Target, a bacterial 4-oxalocrotonate tautomerase: MTTLNITYNGLSTDVPLERETRLTDADVRRIAVELLAPVQTDTFQHYVVDRFHAPGGGERIYLRPKVPFGA

Starting antibody Fv: VH: QVQLVQSGAEVKKPGSSVKVSCKASGGIFSIFVFSWVRQAPGQGLEWMGGINVQSGTANYAQKFQGRVTITADESTSTAYMELSSLRSEDTAVYYCARGARISTSRSYYYYDRINIWGQGTTVTVSS VL: QSALTQPASVSASPGQSITISCTGTSSDIGRYDAVSWYQQHPGKAPKLLIFDVSQRPSGVSHRFSGSKSGNTASLTISGLQAEDEADYYCASSADDDGMVFGTGTKVTVL

Structure prediction before any mutation:
Amino acid sequence: MTTLNITYNGLSTDVPLERETRLTDADVRRIAVELLAPVQTDTFQHYVVDRFHAPGGGERIYLRPKVPFGA
Amino acid sequence: QVQLVQSGAEVKKPGSSVKVSCKASGGIFSIFVFSWVRQAPGQGLEWMGGINVQSGTANYAQKFQGRVTITADESTSTAYMELSSLRSEDTAVYYCARGARISTSRSYYYYDRINIWGQGTTVTVSS
Amino acid sequence: QSALTQPASVSASPGQSITISCTGTSSDIGRYDAVSWYQQHPGKAPKLLIFDVSQRPSGVSHRFSGSKSGNTASLTISGLQAEDEADYYCASSADDDGMVFGTGTKVTVL
């Protein structure tokens, strides 16, 4: 099972994907636009996509703002 | 742009069935949930049920349990609602609407952030 | 599931603020932080104003704000304008993977 986590405006939201789905970084950003900011498609252009695999074959994908160095 | 385009208006007799379609374009169909919401003339919005496209699981409001069937076809990106045993009280505008199934650390939400609505389908039930 | 309770109508003059209440139960508003508000002008589909209790989608005026306390959610419209005259509905996620709408409130701008 893949879970997409989106951080926006200080809120973190999990979107559970119940089927095994390969998502590109572009897919991840498109989903975020459709869920959070449907008016502006480039809102997440500068966000970081981080991918992690669970031992059972699942995946977690994080879409989050870039953390400034020294913060 | 994400759009939901519904099938055209229908005139039905009592006791018959109606099946309304809702074709999605411009978005990722499989990751969202689709709700059906109706509005009788001069009345408020009433949630009938919805479907999680990924799981194929439909959930129905108790009032409609047994008369409504909600399905989705991924190959055509189309959701359907079928209402049987029609009565005059079923005269309404029927909307499809796309929301999300999401989770927070506290709970799961099924029909959240319903920000994309179809144009509505008028169903008239008369003798 | 019973509809969430809203006042039938609210009216005020341009520039004033109004608040619309939306009362549910511990099985919906009281349990989930998934309250949304919709604006509907005559003959049109509803439009999302507020989601997740207090979040505004892009393009929705800052004059709209939402909150909740216990089993009651509130929508506040500040600086009331003529175009705000419409019907307003709250909605909440509910137990058993369901959803429930409020009874609706007609806002009249005097």

The site spans a strand region around Thr13 to Leu17, a loop carrying Glu18, Arg19 and Thr21, and a helix presenting Ile31, Glu34 and Leu35. Binder residues are marked HC (heavy chain) or LC (light chain), and unmarked residues are the target's. Numbering runs sequentially along each chain, not by an antibody scheme. All structures and shifts in binding come from computation, and none has been checked by experiment.

Design 1 makes HC Tyr110→Arg and HC Asn115→Gln, and the binder is predicted to hold the target less firmly than at the start. Both sit in CDR-H3, where HC Tyr110 has no steady contact and HC Asn115 hydrogen-bonds to the Glu34 backbone. A longer amide may fit that bond poorly, but the variant cannot be placed reliably, so the cause is open.

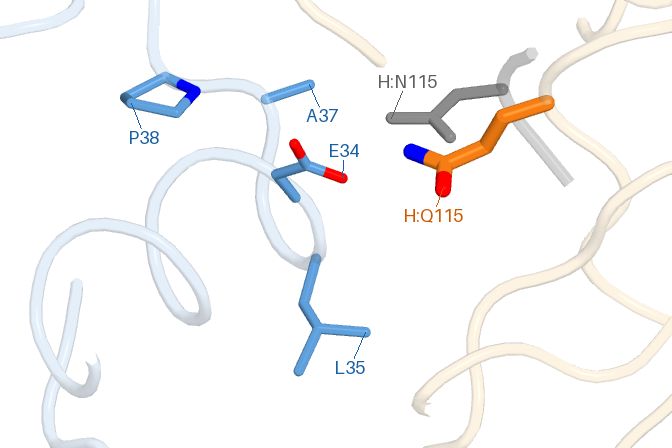
HC Asn115→Gln near Glu34 and Leu35, with the old side chain gray, the new one orange and target residues blue. In every panel, a dashed line is a polar contact in that particular model; some don't hold up in repeat predictions, and the text doesn't count them.

Design 2 combines HC Gln54→Leu and HC Ile102→Phe, a predicted downgrade to binding. HC Gln54, in CDR-H2, hydrogen-bonds to the backbone of Pro16 and Glu18, which a leucine side chain cannot do. The phenylalanine adds bulk where HC Ile102 rests on Thr13. Either could matter, and the new pose is uncertain.

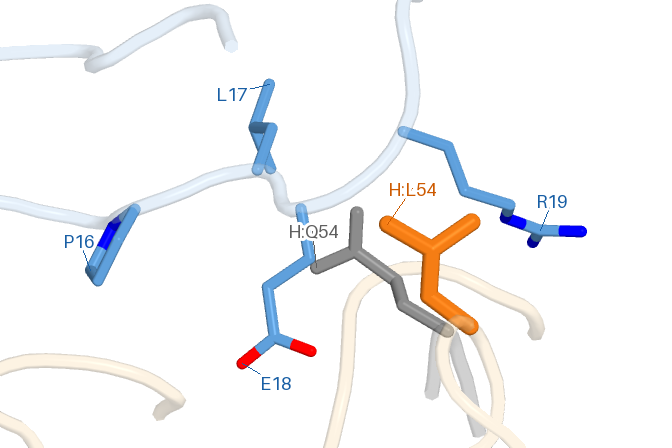
HC Gln54→Leu laid onto the earlier pose, beside Pro16 to Arg19.

Design 3, with HC Ile31→Val and HC Gln54→Ile, is predicted to be a far worse binder than the running best. Valine shortens a CDR-H1 side chain lying against Leu17 and Ile31, while isoleucine again removes the amide at HC 54. No dependable pose emerges, but the repeat suggests that the target's loop needs a polar partner.

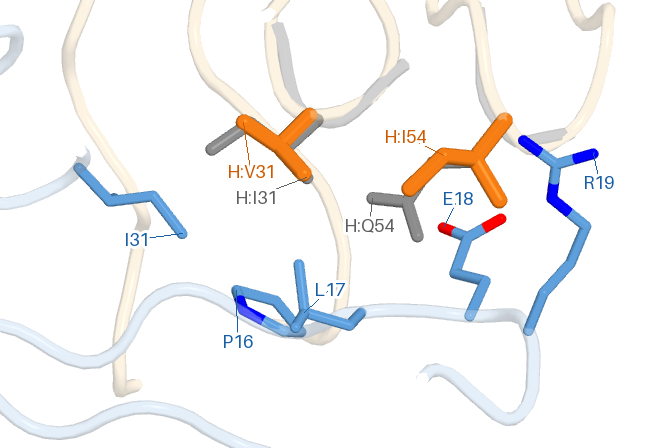
HC Ile31→Val and HC Gln54→Ile laid onto the earlier pose, with Pro16 to Arg19 and Ile31.

Design 4 brings HC Phe32→Trp and LC Phe51→Tyr, and predicted binding improves. In CDR-H1, the larger ring keeps Glu34 and Leu35 and also reaches Ile31. In the LC framework, where phenylalanine had no steady contact, tyrosine leans on Leu36 and hydrogen-bonds to its backbone. Both plausibly tighten the grip on the helix, although HC Val2 loses Glu34. This becomes the running best.

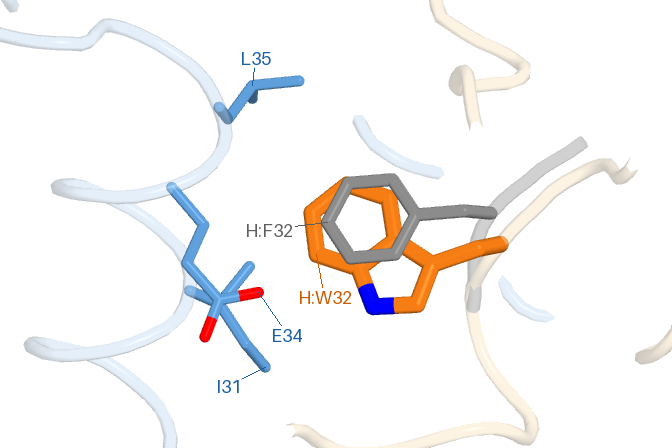
HC Phe32→Trp with Ile31, Glu34 and Leu35.

When design 5 is modeled, with HC Gly26→Ala, HC Arg98→Ser, LC Tyr51→Glu and LC Pro57→His, the complex is greatly destabilized. Serine cannot replace the salt bridge from HC Arg98, at the base of CDR-H3, to Glu34, and glutamate removes the ring beside Leu36. These are the likelier causes, since HC Gly26 has no steady contact and LC Pro57 only grazes Ala37, but the pose is unresolved.

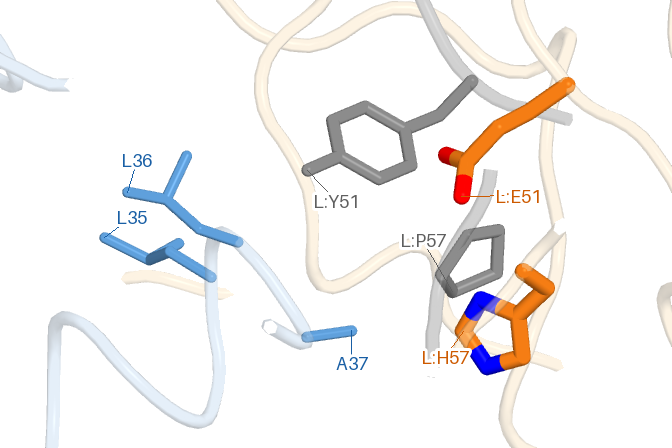
LC Tyr51→Glu and LC Pro57→His near Leu35, Leu36 and Ala37.

With HC Ile102→His and HC Ser103→Asp, design 6 is expected to hold the target much less firmly. The original pair follows the strand, HC Ile102 against Thr13 and HC Ser103 bonded backbone to backbone with Asp14. Histidine is more polar than isoleucine, and aspartate may repel Asp14, though no trustworthy pose confirms either explanation.

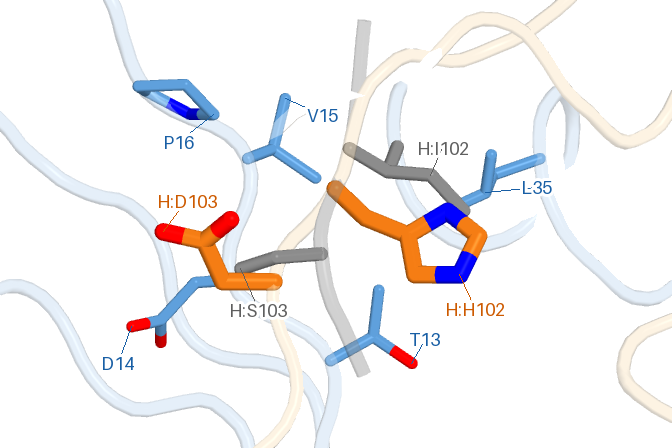
HC Ile102→His and HC Ser103→Asp with Thr13 to Pro16 and Leu35.

Design 7 pairs HC Arg98→Pro with HC Arg113→Val, a downgrade in predicted binding. The arginines supplied the Glu34 salt bridge and a contact with Leu35. Neither replacement keeps a steady contact, and the binder adopts a different pose, perhaps for want of those anchors on the helix.

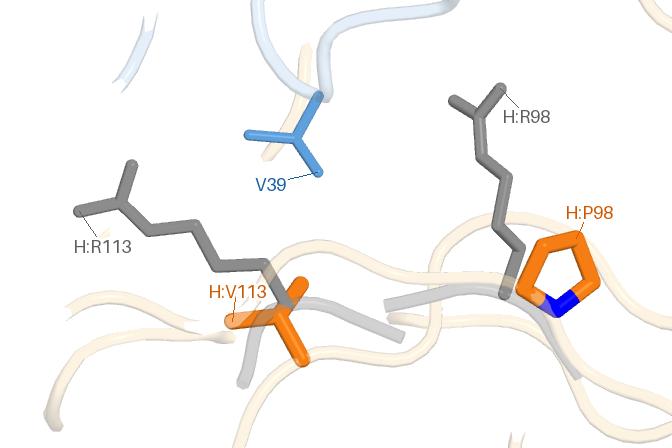
HC Arg98→Pro and HC Arg113→Val, with the old binder laid onto the new pose and Val39 drawn.

Design 8, carrying HC Ile31→Val and HC Gln54→Asn, is computed to be a better binder than the running best. Valine still meets Leu17 and Ile31. Asparagine retains glutamine's contact with Leu17 and its hydrogen bonds to Thr21 and the Glu18 and Arg19 backbone, and its own backbone now bonds to Arg19. LC Ser58 also gains a bond to the Pro38 backbone. The shorter amide seems to suit the loop, and valine's presence here points to HC Ile54 as the problem in design 3. Both changes carry forward.

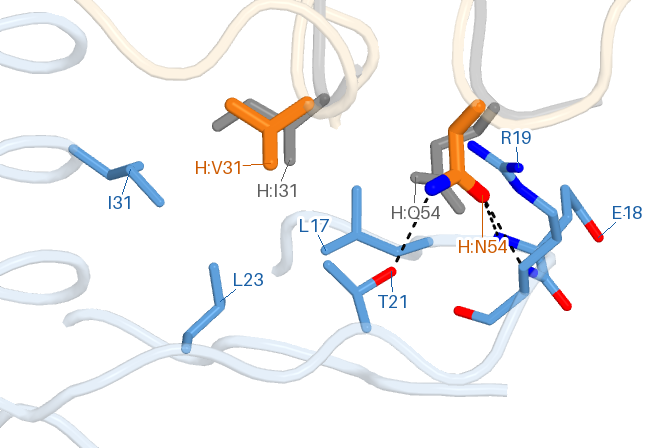
HC Ile31→Val and HC Gln54→Asn with Leu17, Glu18, Arg19, Thr21 and Ile31.

For design 9, HC Trp32→Phe with LC Arg56→Gln, predicted binding deteriorates sharply. The smaller ring gives up Ile31, while HC Arg113 loses Leu35 and LC Ser58 loses Pro38. LC 56 has no steady contact before or after, which makes the missing tryptophan the likelier cause.

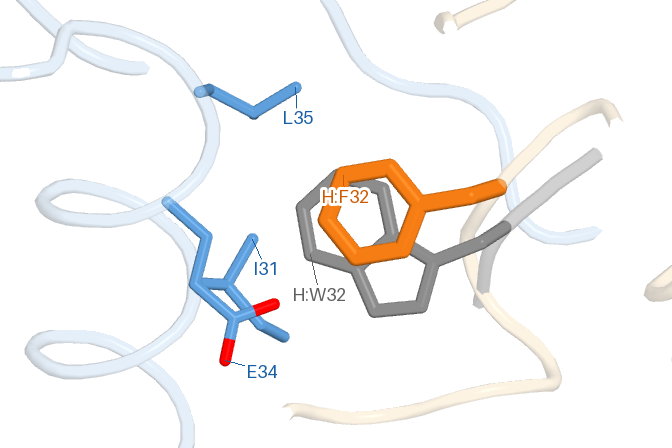
HC Trp32→Phe with Ile31, Glu34 and Leu35.

Modeling design 10, with HC Gly27→Asp, HC Arg98→Tyr, HC Asn115→Gln and LC Pro57→Arg, gives a strongly destabilized complex. The changes remove the Glu34 salt bridge, lengthen the amide bonded to its backbone, and put an acid where glycine skims Arg30 and Glu34. LC Pro57 only brushes Ala37. Disruption around Glu34 is plausible, but the variant's placement is unreliable.

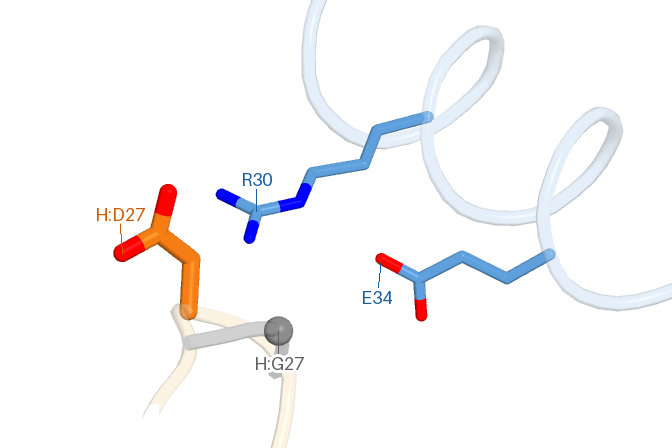
HC Gly27→Asp laid onto the earlier pose, near Arg30 and Glu34.

With HC Tyr108→Pro and HC Asp112→Tyr, design 11 is predicted to hold the target more firmly. Neither new residue makes a steady contact, and of the old pair only HC Tyr108 grazed Pro16, so the effect is probably a reshaping of CDR-H3. HC Thr104 now meets Thr13, HC Ser105 bonds to the Ser12 backbone, and HC Tyr110 rests on Pro16. The gain comes despite losing the HC Arg101 salt bridge to Glu18, the HC Arg113 contact with Leu35 and the LC Ser58 bond to Pro38. This is the new running best.

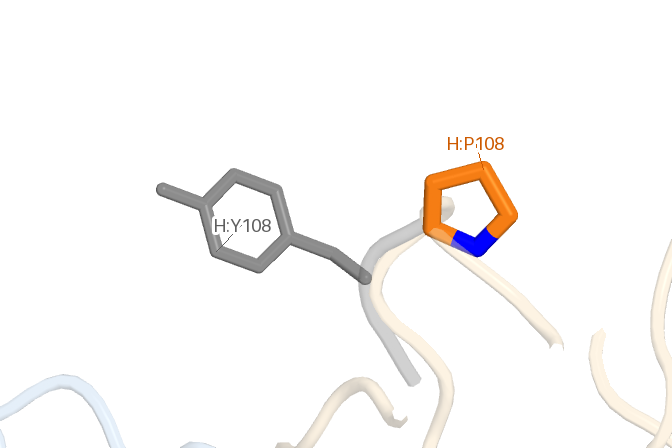
HC Tyr108→Pro, with the old binder laid onto the new pose and no target residue close enough to draw.

Design 12 combines HC Trp32→Phe, HC Arg98→Asn, HC Ser103→Lys and LC Gln55→Tyr, a large predicted downgrade. HC 32 and HC 98 both lose their hold on the helix. Lysine keeps the backbone bond to Asp14, and tyrosine trades a hydrogen bond to Asn9 for one to its backbone, while lying against Asn9 and Leu11. These and other new strand contacts apparently cannot compensate.

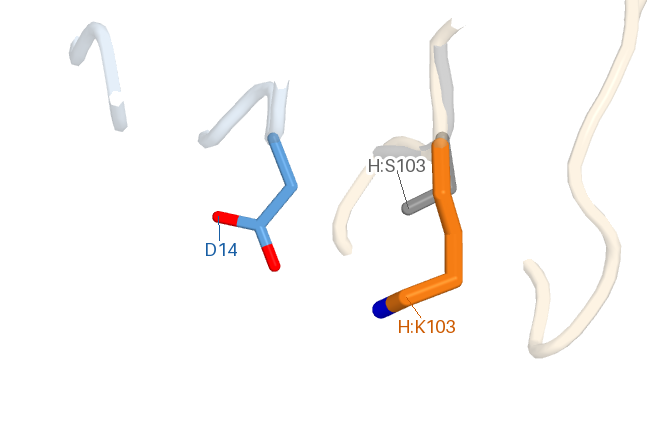
HC Ser103→Lys beside Asp14.

Design 13, with HC Asn115→Tyr and LC Arg56→Lys, is predicted to bind worse than the running best. Asparagine here bonds to the backbone of both Glu34 and Leu35. Tyrosine keeps the Leu35 bond and presses against that residue, but drops Glu34, and HC Ile102 loses Leu35, possibly through crowding. The lysine gives up only a faint contact with Val39.

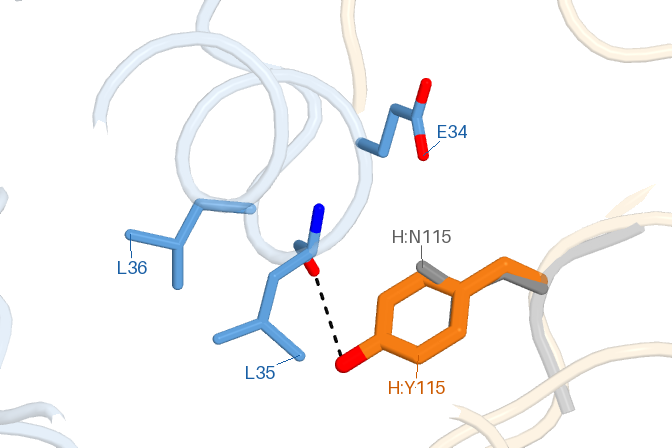
HC Asn115→Tyr with Glu34, Leu35 and Leu36.

For design 14, with HC Ser30→Arg, HC Val53→Tyr, HC Asn54→Tyr and LC Pro57→Met, computed binding deteriorates greatly. Tyrosine at HC 54 touches Pro16 but loses asparagine's hydrogen bonds to the loop, and HC Tyr53 only skims Glu18. The HC Glu74 salt bridge to Arg19 also goes. Arginine reaches Thr21 and methionine reaches Ala37, seemingly a poor exchange for that polar network.

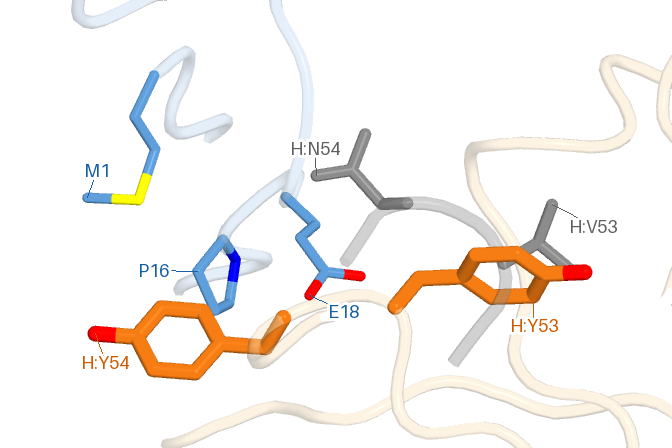
HC Val53→Tyr and HC Asn54→Tyr, with the old binder laid onto the new pose, near Pro16 and Glu18.

When design 15 is modeled, with HC Val31→Asn and HC Val53→Glu, the complex is heavily destabilized. Asparagine bonds to the Pro16 backbone but abandons Leu17 and Ile31, and glutamate loses valine's light touch on Arg19. CDR-H1 gains other contacts, yet HC Trp32 loses Ile31 and HC Asn54 loses Leu17 and Glu18. A polar residue probably suits this hydrophobic patch poorly.

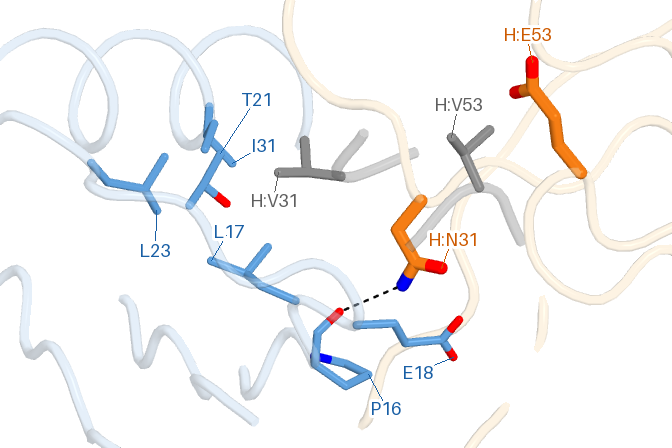
HC Val31→Asn and HC Val53→Glu with Pro16, Leu17, Glu18 and Ile31.

With HC Ile28→Thr, HC Ala100→Pro, HC Tyr110→Val and LC Met99→Leu, design 16 is expected to hold the target more firmly. In CDR-H1, threonine keeps Ile31 and exchanges contact with Asp27 for a hydrogen bond to Arg30. Proline settles against Leu35, which alanine only grazed, and HC Ile102 gains Asp14. Valine gives up Pro16, LC Ser58 loses Val39, and LC 99 has no steady contact either way. Threonine and proline are the likeliest contributors, though neither is tested alone. All four changes are kept.

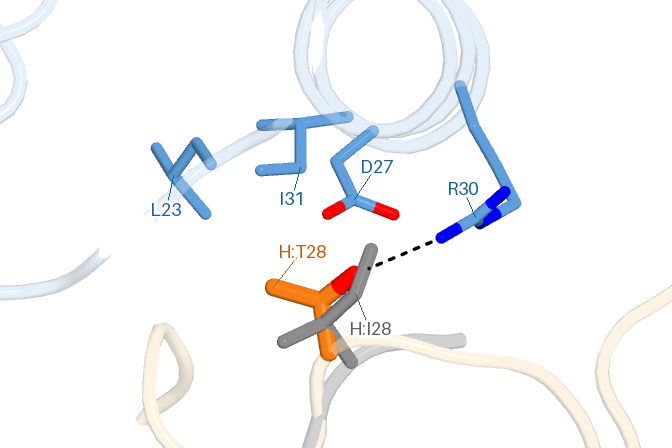
HC Ile28→Thr with Leu23, Asp27, Arg30 and Ile31.

Design 16 is the overall best, with a confidently modeled interface and far better predicted binding than the start. It accumulates the changes of designs 4, 8, 11 and 16.

Final sequence: VH: QVQLVQSGAEVKKPGSSVKVSCKASGGTFSVWVFSWVRQAPGQGLEWMGGINVNSGTANYAQKFQGRVTITADESTSTAYMELSSLRSEDTAVYYCARGPRISTSRSPYVYYRINIWGQGTTVTVSS VL: QSALTQPASVSASPGQSITISCTGTSSDIGRYDAVSWYQQHPGKAPKLLIYDVSQRPSGVSHRFSGSKSGNTASLTISGLQAEDEADYYCASSADDDGLVFGTGTKVTVL

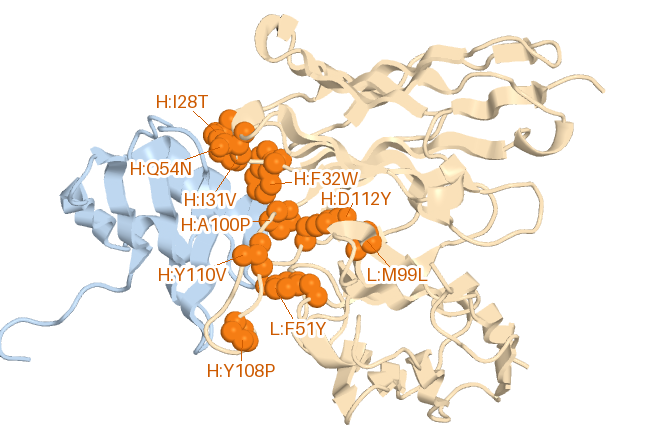
The whole final complex, with the target pale blue, the binder pale orange and side chains that differ from the start as orange spheres.

On the helix, the predictions favor tryptophan at HC 32 across Ile31, Glu34 and Leu35, arginine at HC 98 for the Glu34 salt bridge, and asparagine at HC 115 and tyrosine at LC 51 for backbone hydrogen bonds. Threonine at HC 28 and proline at HC 100 fit alongside. At the loop, they favor a short amide at HC 54, with a small hydrophobic residue at HC 31 covering Leu17 and Ile31, and the HC Glu74 salt bridge to Arg19 retained. Along the strand, they favor isoleucine at HC 102 and a CDR-H3 shape that pairs HC Ser103 and HC Ser105 with the target's backbone.

They disfavor replacing HC Arg98, shrinking HC Trp32, enlarging HC Asn115, putting hydrophobic or aromatic side chains at HC 54, and placing rings at HC 102 or an amide at HC 31. Every design changes several positions together, so the preferences that recur across designs are the best supported.